# Reading an antibody interface with a DUF370 domain-containing protein

The target is a DUF370 domain-containing protein: MSLRIPKERKQVLIYTKNHRIEGEIYLVADSKVADELNVRAREFIAVTNAQIYSTHGDTLLHTSDFVTVSKHAIEVLIEQDVSAE

The starting antibody Fv, with VH and VL each numbered sequentially, is: VH: DVQLQESGPSLVKPSQTLSLTCSVTGDSIRRSSNSWIRKFPGNRLEYMGYVSPWGTLNYNPSLKSRISITRDTSKNQYYLDLNSVTTEDTATYYCANYNHKYWGQGTLVTVSA VL: DIVLTQSPATLSVTPGNSVSLSCRASQSVLSSLHWYQQKSHESPRLLIKAASTLLSGIPSRFSGSGSGTDFTLSINSVETEDFGMYFCQQLGSGPFTFGGGTKLEIK

Folding the sequences together gives this model.
């Protein structure tokens, strides 16, 4: 009954209009971030171990173990290309 | 498991640059922020700075003019350079990652003429 | 910089009794506060992250509570291996400052 779908922790860099967010998301293994963002039932994504900076510099505004980010606020999301080790 | 190990000189003369290496095994340094923390005599801890997985640097403002944190991902190492040291920089230096979940064993650096 | 004030500076306790250690921040850090234990000649050991999340491998007699500016580390039924220094650290705003520590010692 309980099916375990493998998930991977990925480092991401997110730009919104006024913020740059560095942190982690969990994705199903081998899935693309775009597929997870296109799930209409979830309007927010969870970013863990997050650092929030102003968009135009490296001023650290806040850090948090967990933040919720509106998918509609994301202008660009970059995932780190890190081979599994 | 992730392991960190500090290395470098144990004695540095005033006005010189203190240079330390953190060697990391068990995971890539690209997967977390990599920090330096020091502990002064008297049990006072000071956060020095980090380099993020994306190369973003964050330094303690009290050290900003003297500190440099760099990394070499091919060696899985990151580095601390602290310029123009004085005897007040005598401390045990630690490297840490994963929001300070993992720490090296620390290395005592004494600044003395 | 956010100042963290830990109290008391020294806490003497008989093993088996329970204690609470305080950390107060000069401004809100929400829940971005870590607790560490450091015994003599050892590196700091992360006990609790994000105010209340106990790390794997840490005994359940340790717990953390609080948010904003007032935080507490509780140890139920102190054991002899618990003696040492305890530090809080905020990760809400750079620089990530530490408290001055509380020494937990045998009474």
């Amino acid at each position: 009954m309980s099916l375990r779908i493998p998930k991977e922790r990925k480092q991401v860099l997110i730009y919104t209009k006024n913020h740059r967010i560095e942190g982690e998301i969990y994705l199903v293994a081998d899935s693309k971030v775009a597929d997870e963002l296109n799930v209409r039932a979830r309007e927010f994504i969870a970013v863990t171990n997050a650092q929030i900076y102003s968009t135009h510099g490296d001023t650290l505004l806040h850090t948090s173990d967990f933040v919720t980010v509106s998918k509609h606020a994301i202008e660009v999301l970059i995932e780190q290309d890190v081979s599994a080790e | 498991d992730v392991q960190l190990q500090e290395s470098g000189p144990s004695l540095v003369k005033p006005s010189q640059t203190l240079s330390l290496t953190c060697s990391v095994t068990g995971d890539s340094i690209r997967r977390s922020s990599n920090s330096w923390i020091r502990k002064f005599p008297g049990n006072r801890l000071e956060y020095m700075g980090y380099v993020s997985p994306w190369g973003t640097l964050n330094y303690n403002p009290s050290l900003k003019s003297r500190i440099s944190i760099t990394r070499d991902t091919s060696k899985n190492q990151y580095y601390l350079d602290l310029n123009s040291v004085t005897t007040e920089d005598t401390a045990t230096y630690y490297c840490a990652n994963y929001n300070h979940k993992y720490w090296g064993q620390g290395t005592l650096v004494t600044v003395s003429a | 910089d956010i100042v963290l004030t830990q109290s008391p500076a020294t806490l003497s306790v008989t093993p088996g009794n329970s204690v609470s250690l305080s950390c107060r921040a000069s401004q809100s850090v929400l829940s971005s506060l870590h607790w560490y234990q450091q015994k003599s000649h050892e590196s700091p050991r992360l006990l609790i992250k994000a105010a209340s999340t106990l790390l794997s491998g840490i005994p359940s007699r340790f717990s953390g509570s609080g948010s904003g500016t007032d935080f507490t580390l509780s140890i139920n039924s102190v054991e002899t291996e618990d003696f040492g220094m305890y530090f809080c650290q905020q990760l809400g705003s750079g620089p990530f400052t530490f408290g001055g520590g509380t020494k937990l010692e045998i009474k």

Every structure here is computed, and every verdict on binding comes from a prediction about the interface, not from a measurement.

## CDR-H2 and the VL loops

Problem: Does the mutant with VH P53K and VL L30N enhance binding?

Solution: No, predicted binding falls sharply. VH P53 rests against target Q11, and VL L30 against target H62. Both swaps replace nonpolar side chains with polar ones, which may spoil that packing, but the mutant cannot be placed reliably on the target.

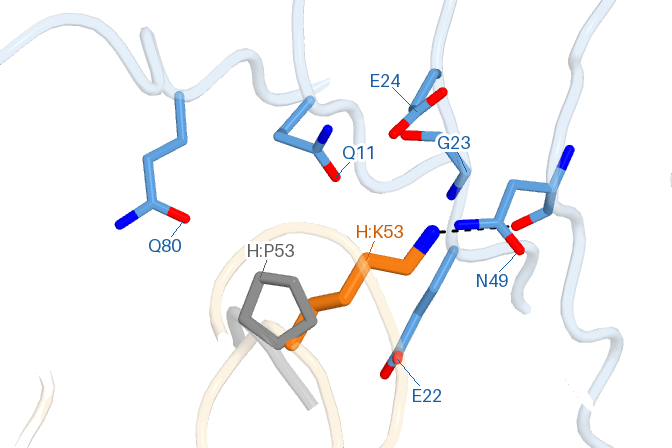
VH P53K near target Q11, E22 and Q80, with the old side chain gray, the new one orange and target residues blue. Dashes in these pictures mark polar contacts in a single prediction; some don't hold up in repeat predictions, and the text doesn't count them.

Problem: Is binding gained or reduced with VH T56Y, VH Y98Q and VL G94Y?

Solution: Greatly reduced, in the prediction. VH T56 hydrogen-bonds to target R20 and E22, VH Y98 bonds to target R9, and VL G94 grazes target L60. The new tyrosines may be too bulky, though no dependable pose confirms this.

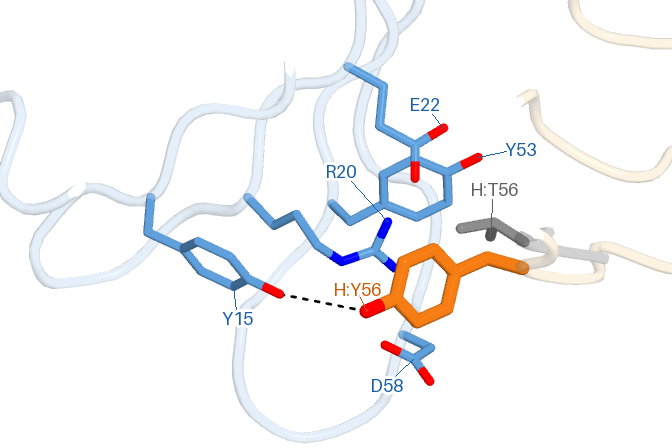
VH T56Y beside target R20, E22 and Y53.

Problem: What do VL S32N and VL G92L do to affinity?

Solution: They leave predicted affinity about unchanged. VL N32 loses the serine's hydrogen bond to the target T63 backbone. VL L92 trades a backbone bond to target H62 for packing there and a backbone bond to T63. Gains and losses may cancel, and the starting design stays.

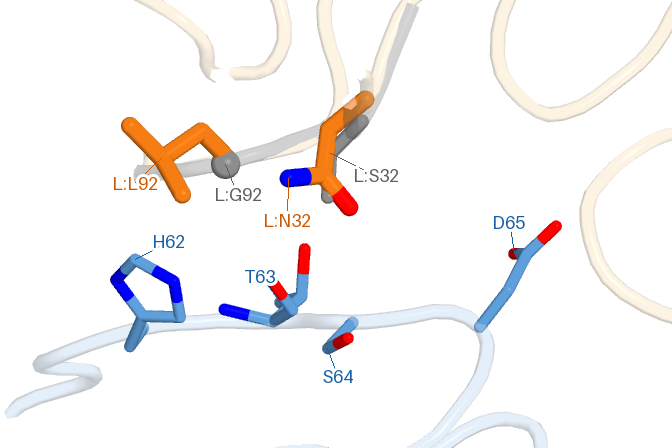
VL G92L and S32N beside target H62 and T63.

## CDR-H3 and the surrounding loops

Problem: Do VH R30V, VH Y98D and VL K49H together enhance binding?

Solution: No, modelled binding is much weaker. VH R30 hydrogen-bonds with target Q80 and D81, VH Y98 bonds to target R9, and framework residue VL K49 brushes target D65. A more negative binder may suit these acidic neighbours poorly, but the new contacts are uncertain.

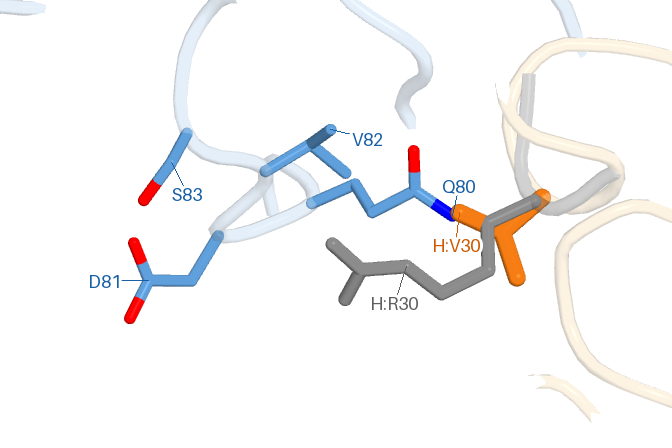
VH R30V, overlaid on the earlier pose, near target Q80, D81 and V82.

Problem: Is binding gained or reduced with VH S52G, VH N99S and VL A50I?

Solution: Reduced, by a large predicted margin. Glycine lacks the hydroxyl that VH S52 offers target E22, and serine may fall short of target N49, the partner of VH N99. VL A50 only skims target D65. Without a trustworthy pose, these explanations remain inferences.

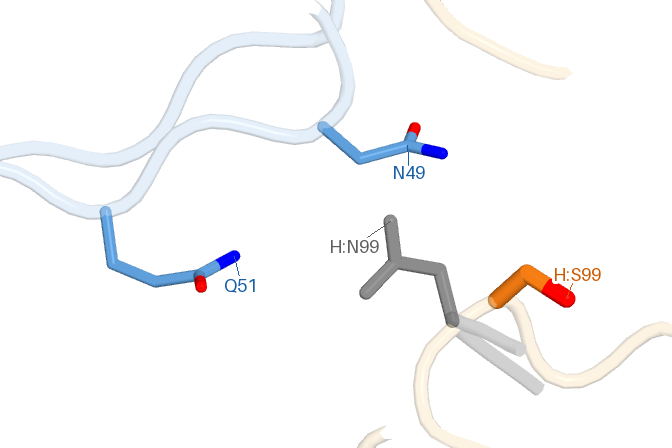
VH N99S, overlaid on the earlier pose, near target N49 and Q51.

Problem: What happens to affinity with VH N99H and VL F96N?

Solution: It is predicted to drop. The swaps alter the hydrogen-bond partner of target N49 and remove the VL ring lying against target L60 and T63. Asparagine is probably a poor substitute beside a leucine, although the mutant's placement is unresolved.

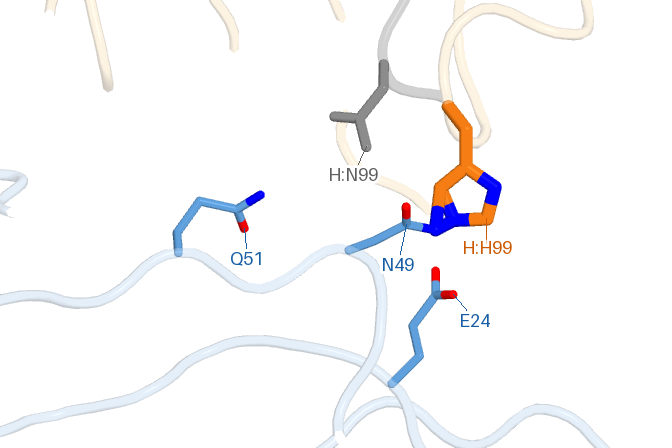
VH N99H near target E24, N49 and Q51.

Problem: Does pairing VH Y98H with VL S32G enhance binding?

Solution: No, it reduces computed binding. VH H98 hardly reaches target R9, to which the tyrosine hydrogen-bonds. VL G32 loses the bond to the target T63 backbone and finds no stable replacement. Either loss could account for the decline.

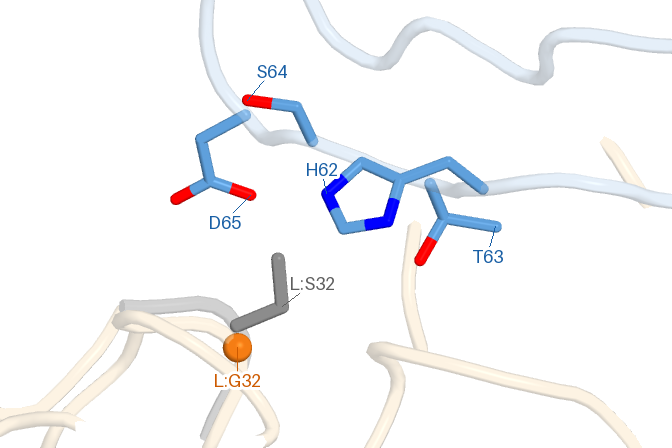
VL S32G beside target H62, T63 and S64.

Problem: Is binding gained or reduced with VH N99T and VL G92A?

Solution: Reduced, the prediction says, so the starting design remains the best design so far. Threonine may miss the bond from VH N99 to target N49, or alanine may disturb the VL G92 backbone bond to target H62. The pose is too uncertain to decide.

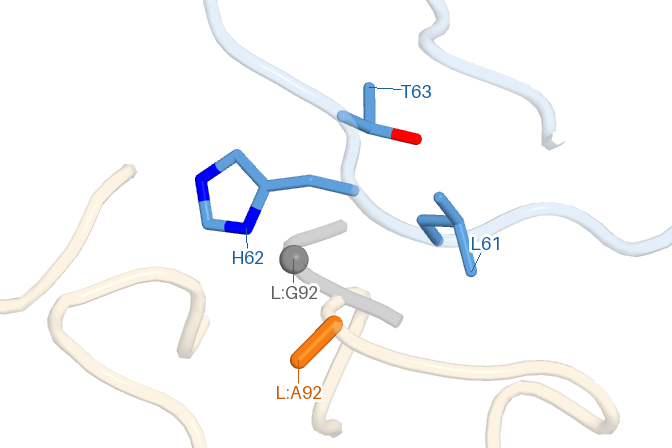
VL G92A beside target L61, H62 and T63.

## Around CDR-H2 and CDR-H1

Problem: What do VH W54F, VH N58I and VL F96W do to affinity?

Solution: They raise predicted affinity, and all three enter the best design so far. VH F54 gives up the tryptophan's hydrogen bond to the target V12 backbone and its contact with I78, yet still nestles among target Q11, V12, L13, E22, E79 and Q80.

Where VH N58 merely grazes target L60, isoleucine presses against target Y53, T59 and L60, and VH Y50 adds packing against target Y53. VL W96 keeps the phenylalanine's contacts with target L60 and T63. Better nonpolar coverage is a plausible cause, but no swap is tested alone.

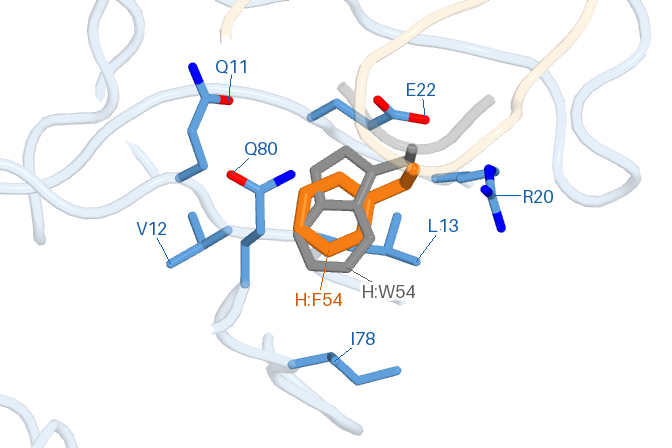
VH W54F among target Q11, V12, L13, E22 and Q80.

Problem: Does adding VH S52R, VH T56G and VL L30V enhance binding?

Solution: No, expected binding drops steeply. The VH swaps remove the hydroxyls that bond to target E22 and R20, while VL L30 has only a glancing contact with target H62. Disruption of that polar network seems likely, though no reliable structure emerges.

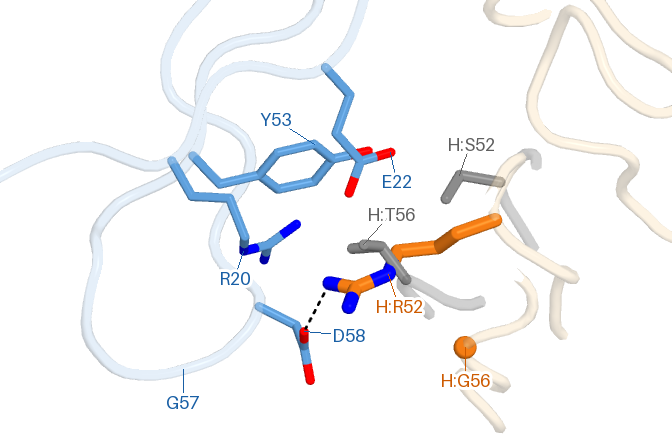
VH S52R and T56G near target R20, E22 and Y53.

Problem: Is binding gained or reduced with VH S28H and VH R30L?

Solution: Gained, by prediction, and both swaps carry forward. Beforehand, VH S28 has no lasting contact and the VH R30 backbone bonds to target Q80. That bond goes, but VH H28 and L30 both settle against target V82, suggesting a benefit from covering this nonpolar helix residue.

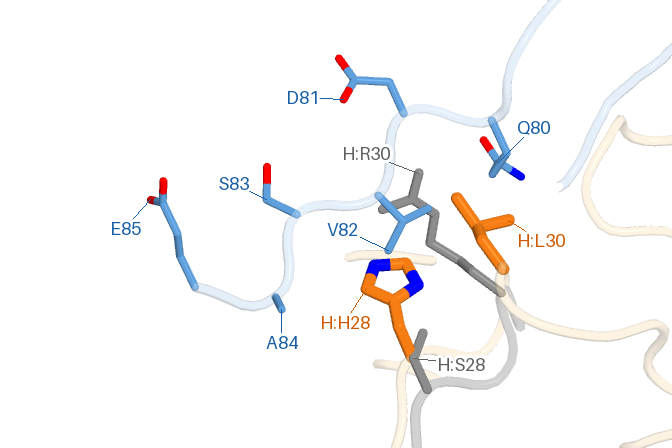
VH R30L and S28H near target Q80, V82 and E85.

Problem: How does affinity respond to VH F54Y and VL G94L?

Solution: Computed affinity is far lower, with no dependable pose. Tyrosine adds a hydroxyl to the snug site around target V12 and L13. Leucine replaces a glycine whose backbone now bonds to that of target L60, and may restrict the loop. Either swap could be responsible.

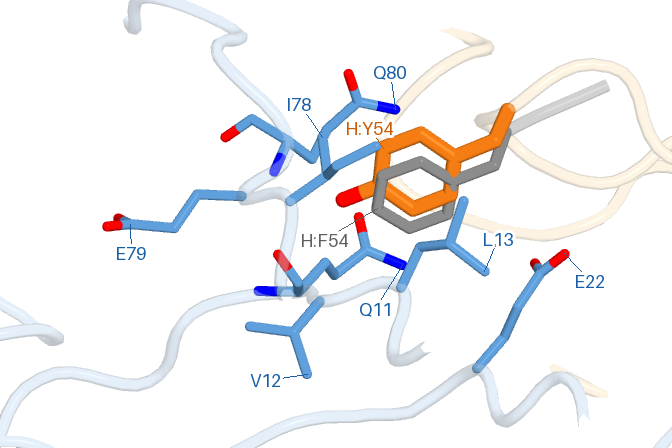
VH F54Y, overlaid on the earlier pose, among target V12, L13, E22 and Q80.

Problem: Does the mutant with VH Y50F and VH P53R enhance binding?

Solution: No, predicted binding declines. VH F50 loses the tyrosine's hydrogen bond and packing with target Y53, leaning on target L60 instead. VH R53 bonds to target Q11 and the N49 backbone, but lacks the proline's backbone bond to target Q80. Even a new salt bridge between VL K49 and target D65 apparently cannot compensate.

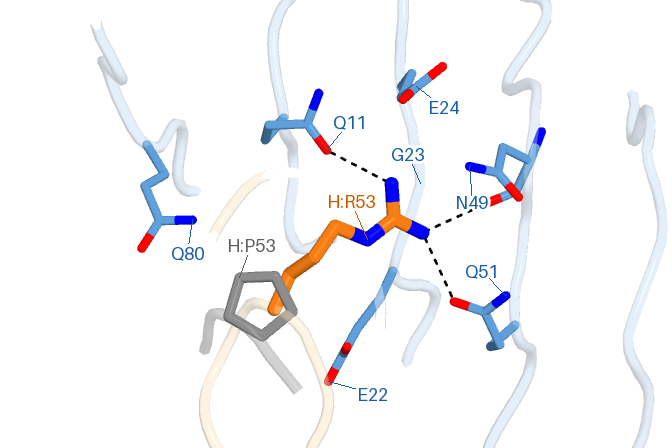
VH P53R near target Q11, G23, N49 and Q80.

## Around CDR-H1, CDR-L1 and CDR-L3

Problem: Is binding gained or reduced with VH S32D, VL L30I and VL S32R?

Solution: Reduced, in the model. VL R32 keeps the bond to the target T63 backbone and adds bonding and packing with target H62, but VL I30 largely lets go of that histidine. VH D32 loses a faint contact with target Q11. Elsewhere, VH P53 stops packing against target Q11 and VL G92 loses its bond to target H62, so losses may outweigh gains.

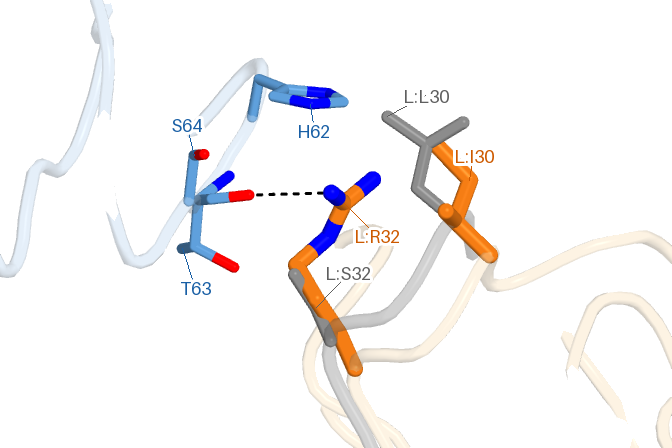
VL S32R and L30I beside target H62, T63 and S64.

Problem: What do VH L30R, VH N99K and VL G92L do to affinity?

Solution: They raise modelled affinity, giving a new best design so far. The restored VH R30 keeps the leucine's contact with target V82 while hydrogen-bonding to target Q80 and the D81 backbone. The longer VH K99 bonds to target N49, which the asparagine no longer holds. VL L92 lies against target H62, replacing the glycine's bond there, and retains backbone bonding to target T63.

VL L30 and S32 loosen their hold on those same target residues, and VH P53 loses its packing against target Q11. The net gain cannot be assigned to any one swap.

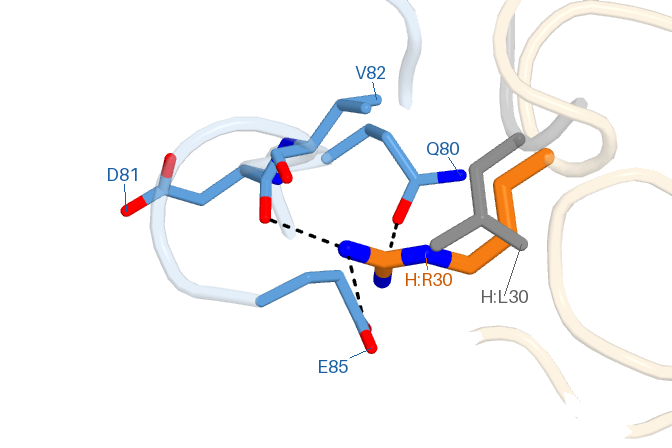
VH L30R beside target Q80, D81 and V82.

Problem: Does combining VL L30F with VL S93Q enhance binding?

Solution: No, predicted binding is essentially unaltered, and neither swap is kept. VL F30 turns a light touch on target H62 into packing, and VL Q93 bonds to the backbone of target L61, a residue the serine only brushes. These added contacts do not explain the flat result.

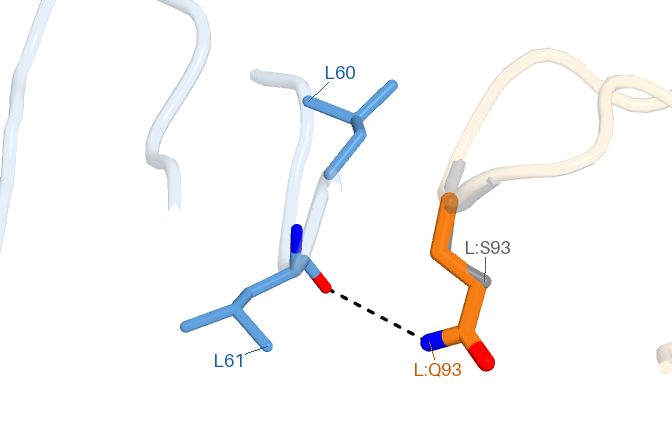
VL S93Q beside target L60 and L61.

Problem: Is binding gained or reduced with VL S32N and VL S93Q?

Solution: Neither; computed binding is about the same, and the best design so far stands. Before and after, VL position 32 just grazes target T63, and VL position 93 skims target L60 and L61. The glutamine's bond from the previous mutant does not recur, suggesting it is marginal.

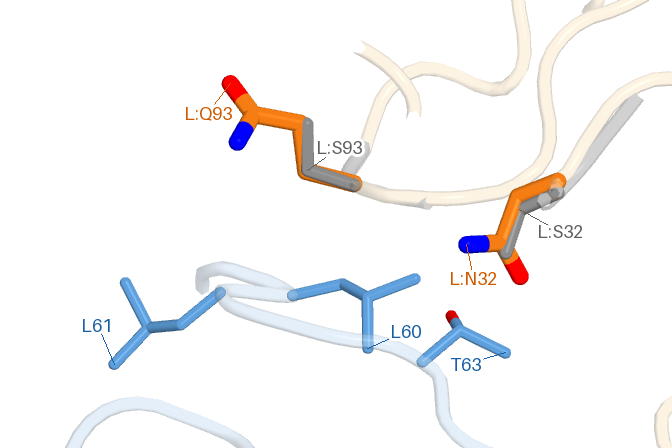
VL S93Q and S32N near target L60, L61 and T63.

## The whole interface

The best design overall is: VH: DVQLQESGPSLVKPSQTLSLTCSVTGDHIRRSSNSWIRKFPGNRLEYMGYVSPFGTLIYNPSLKSRISITRDTSKNQYYLDLNSVTTEDTATYYCANYKHKYWGQGTLVTVSA VL: DIVLTQSPATLSVTPGNSVSLSCRASQSVLSSLHWYQQKSHESPRLLIKAASTLLSGIPSRFSGSGSGTDFTLSINSVETEDFGMYFCQQLLSGPWTFGGGTKLEIK

It carries VH S28H, W54F, N58I and N99K with VL G92L and F96W. Its predicted binding is far better than the starting design's, and its interface is modelled with confidence.

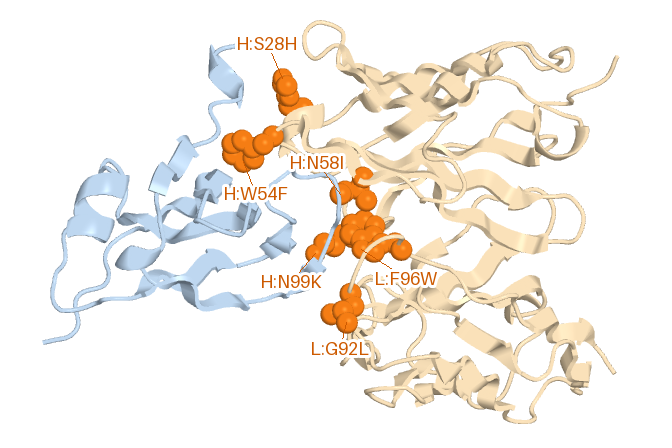
The final complex, with the target pale blue, the binder pale orange and side chains that differ from the start as orange spheres.

The predictions favor an interface built around CDR-H2. VH F54 sets an aromatic ring against target V12, L13 and I78, while nonpolar VH I58 covers target Y53 and L60, and VH Y50 offers target Y53 both a ring and a hydroxyl. Small hydroxyl side chains suit VH 52 and 56, facing target E22 and R20.

Around this core, they favor long polar side chains at VH R30, beside target Q80 to V82, and at VH K99, reaching target N49. VH H28 ends up against target E85. In VL, L92 and W96 cover target H62 and L60, while the backbones of VL L91, L92 and G94 bond to target T63 or L60.

Because the swaps come in groups, the cautions are inferences. The predictions argue against replacing VH S52, T56 or Y98, putting a long basic residue at VH 53, removing the hydroxyl at VH 50, adding one at VH 54, or enlarging VL G94. Extra contacts at VL 30, 32 and 93 bring no predicted gain in the combinations tried.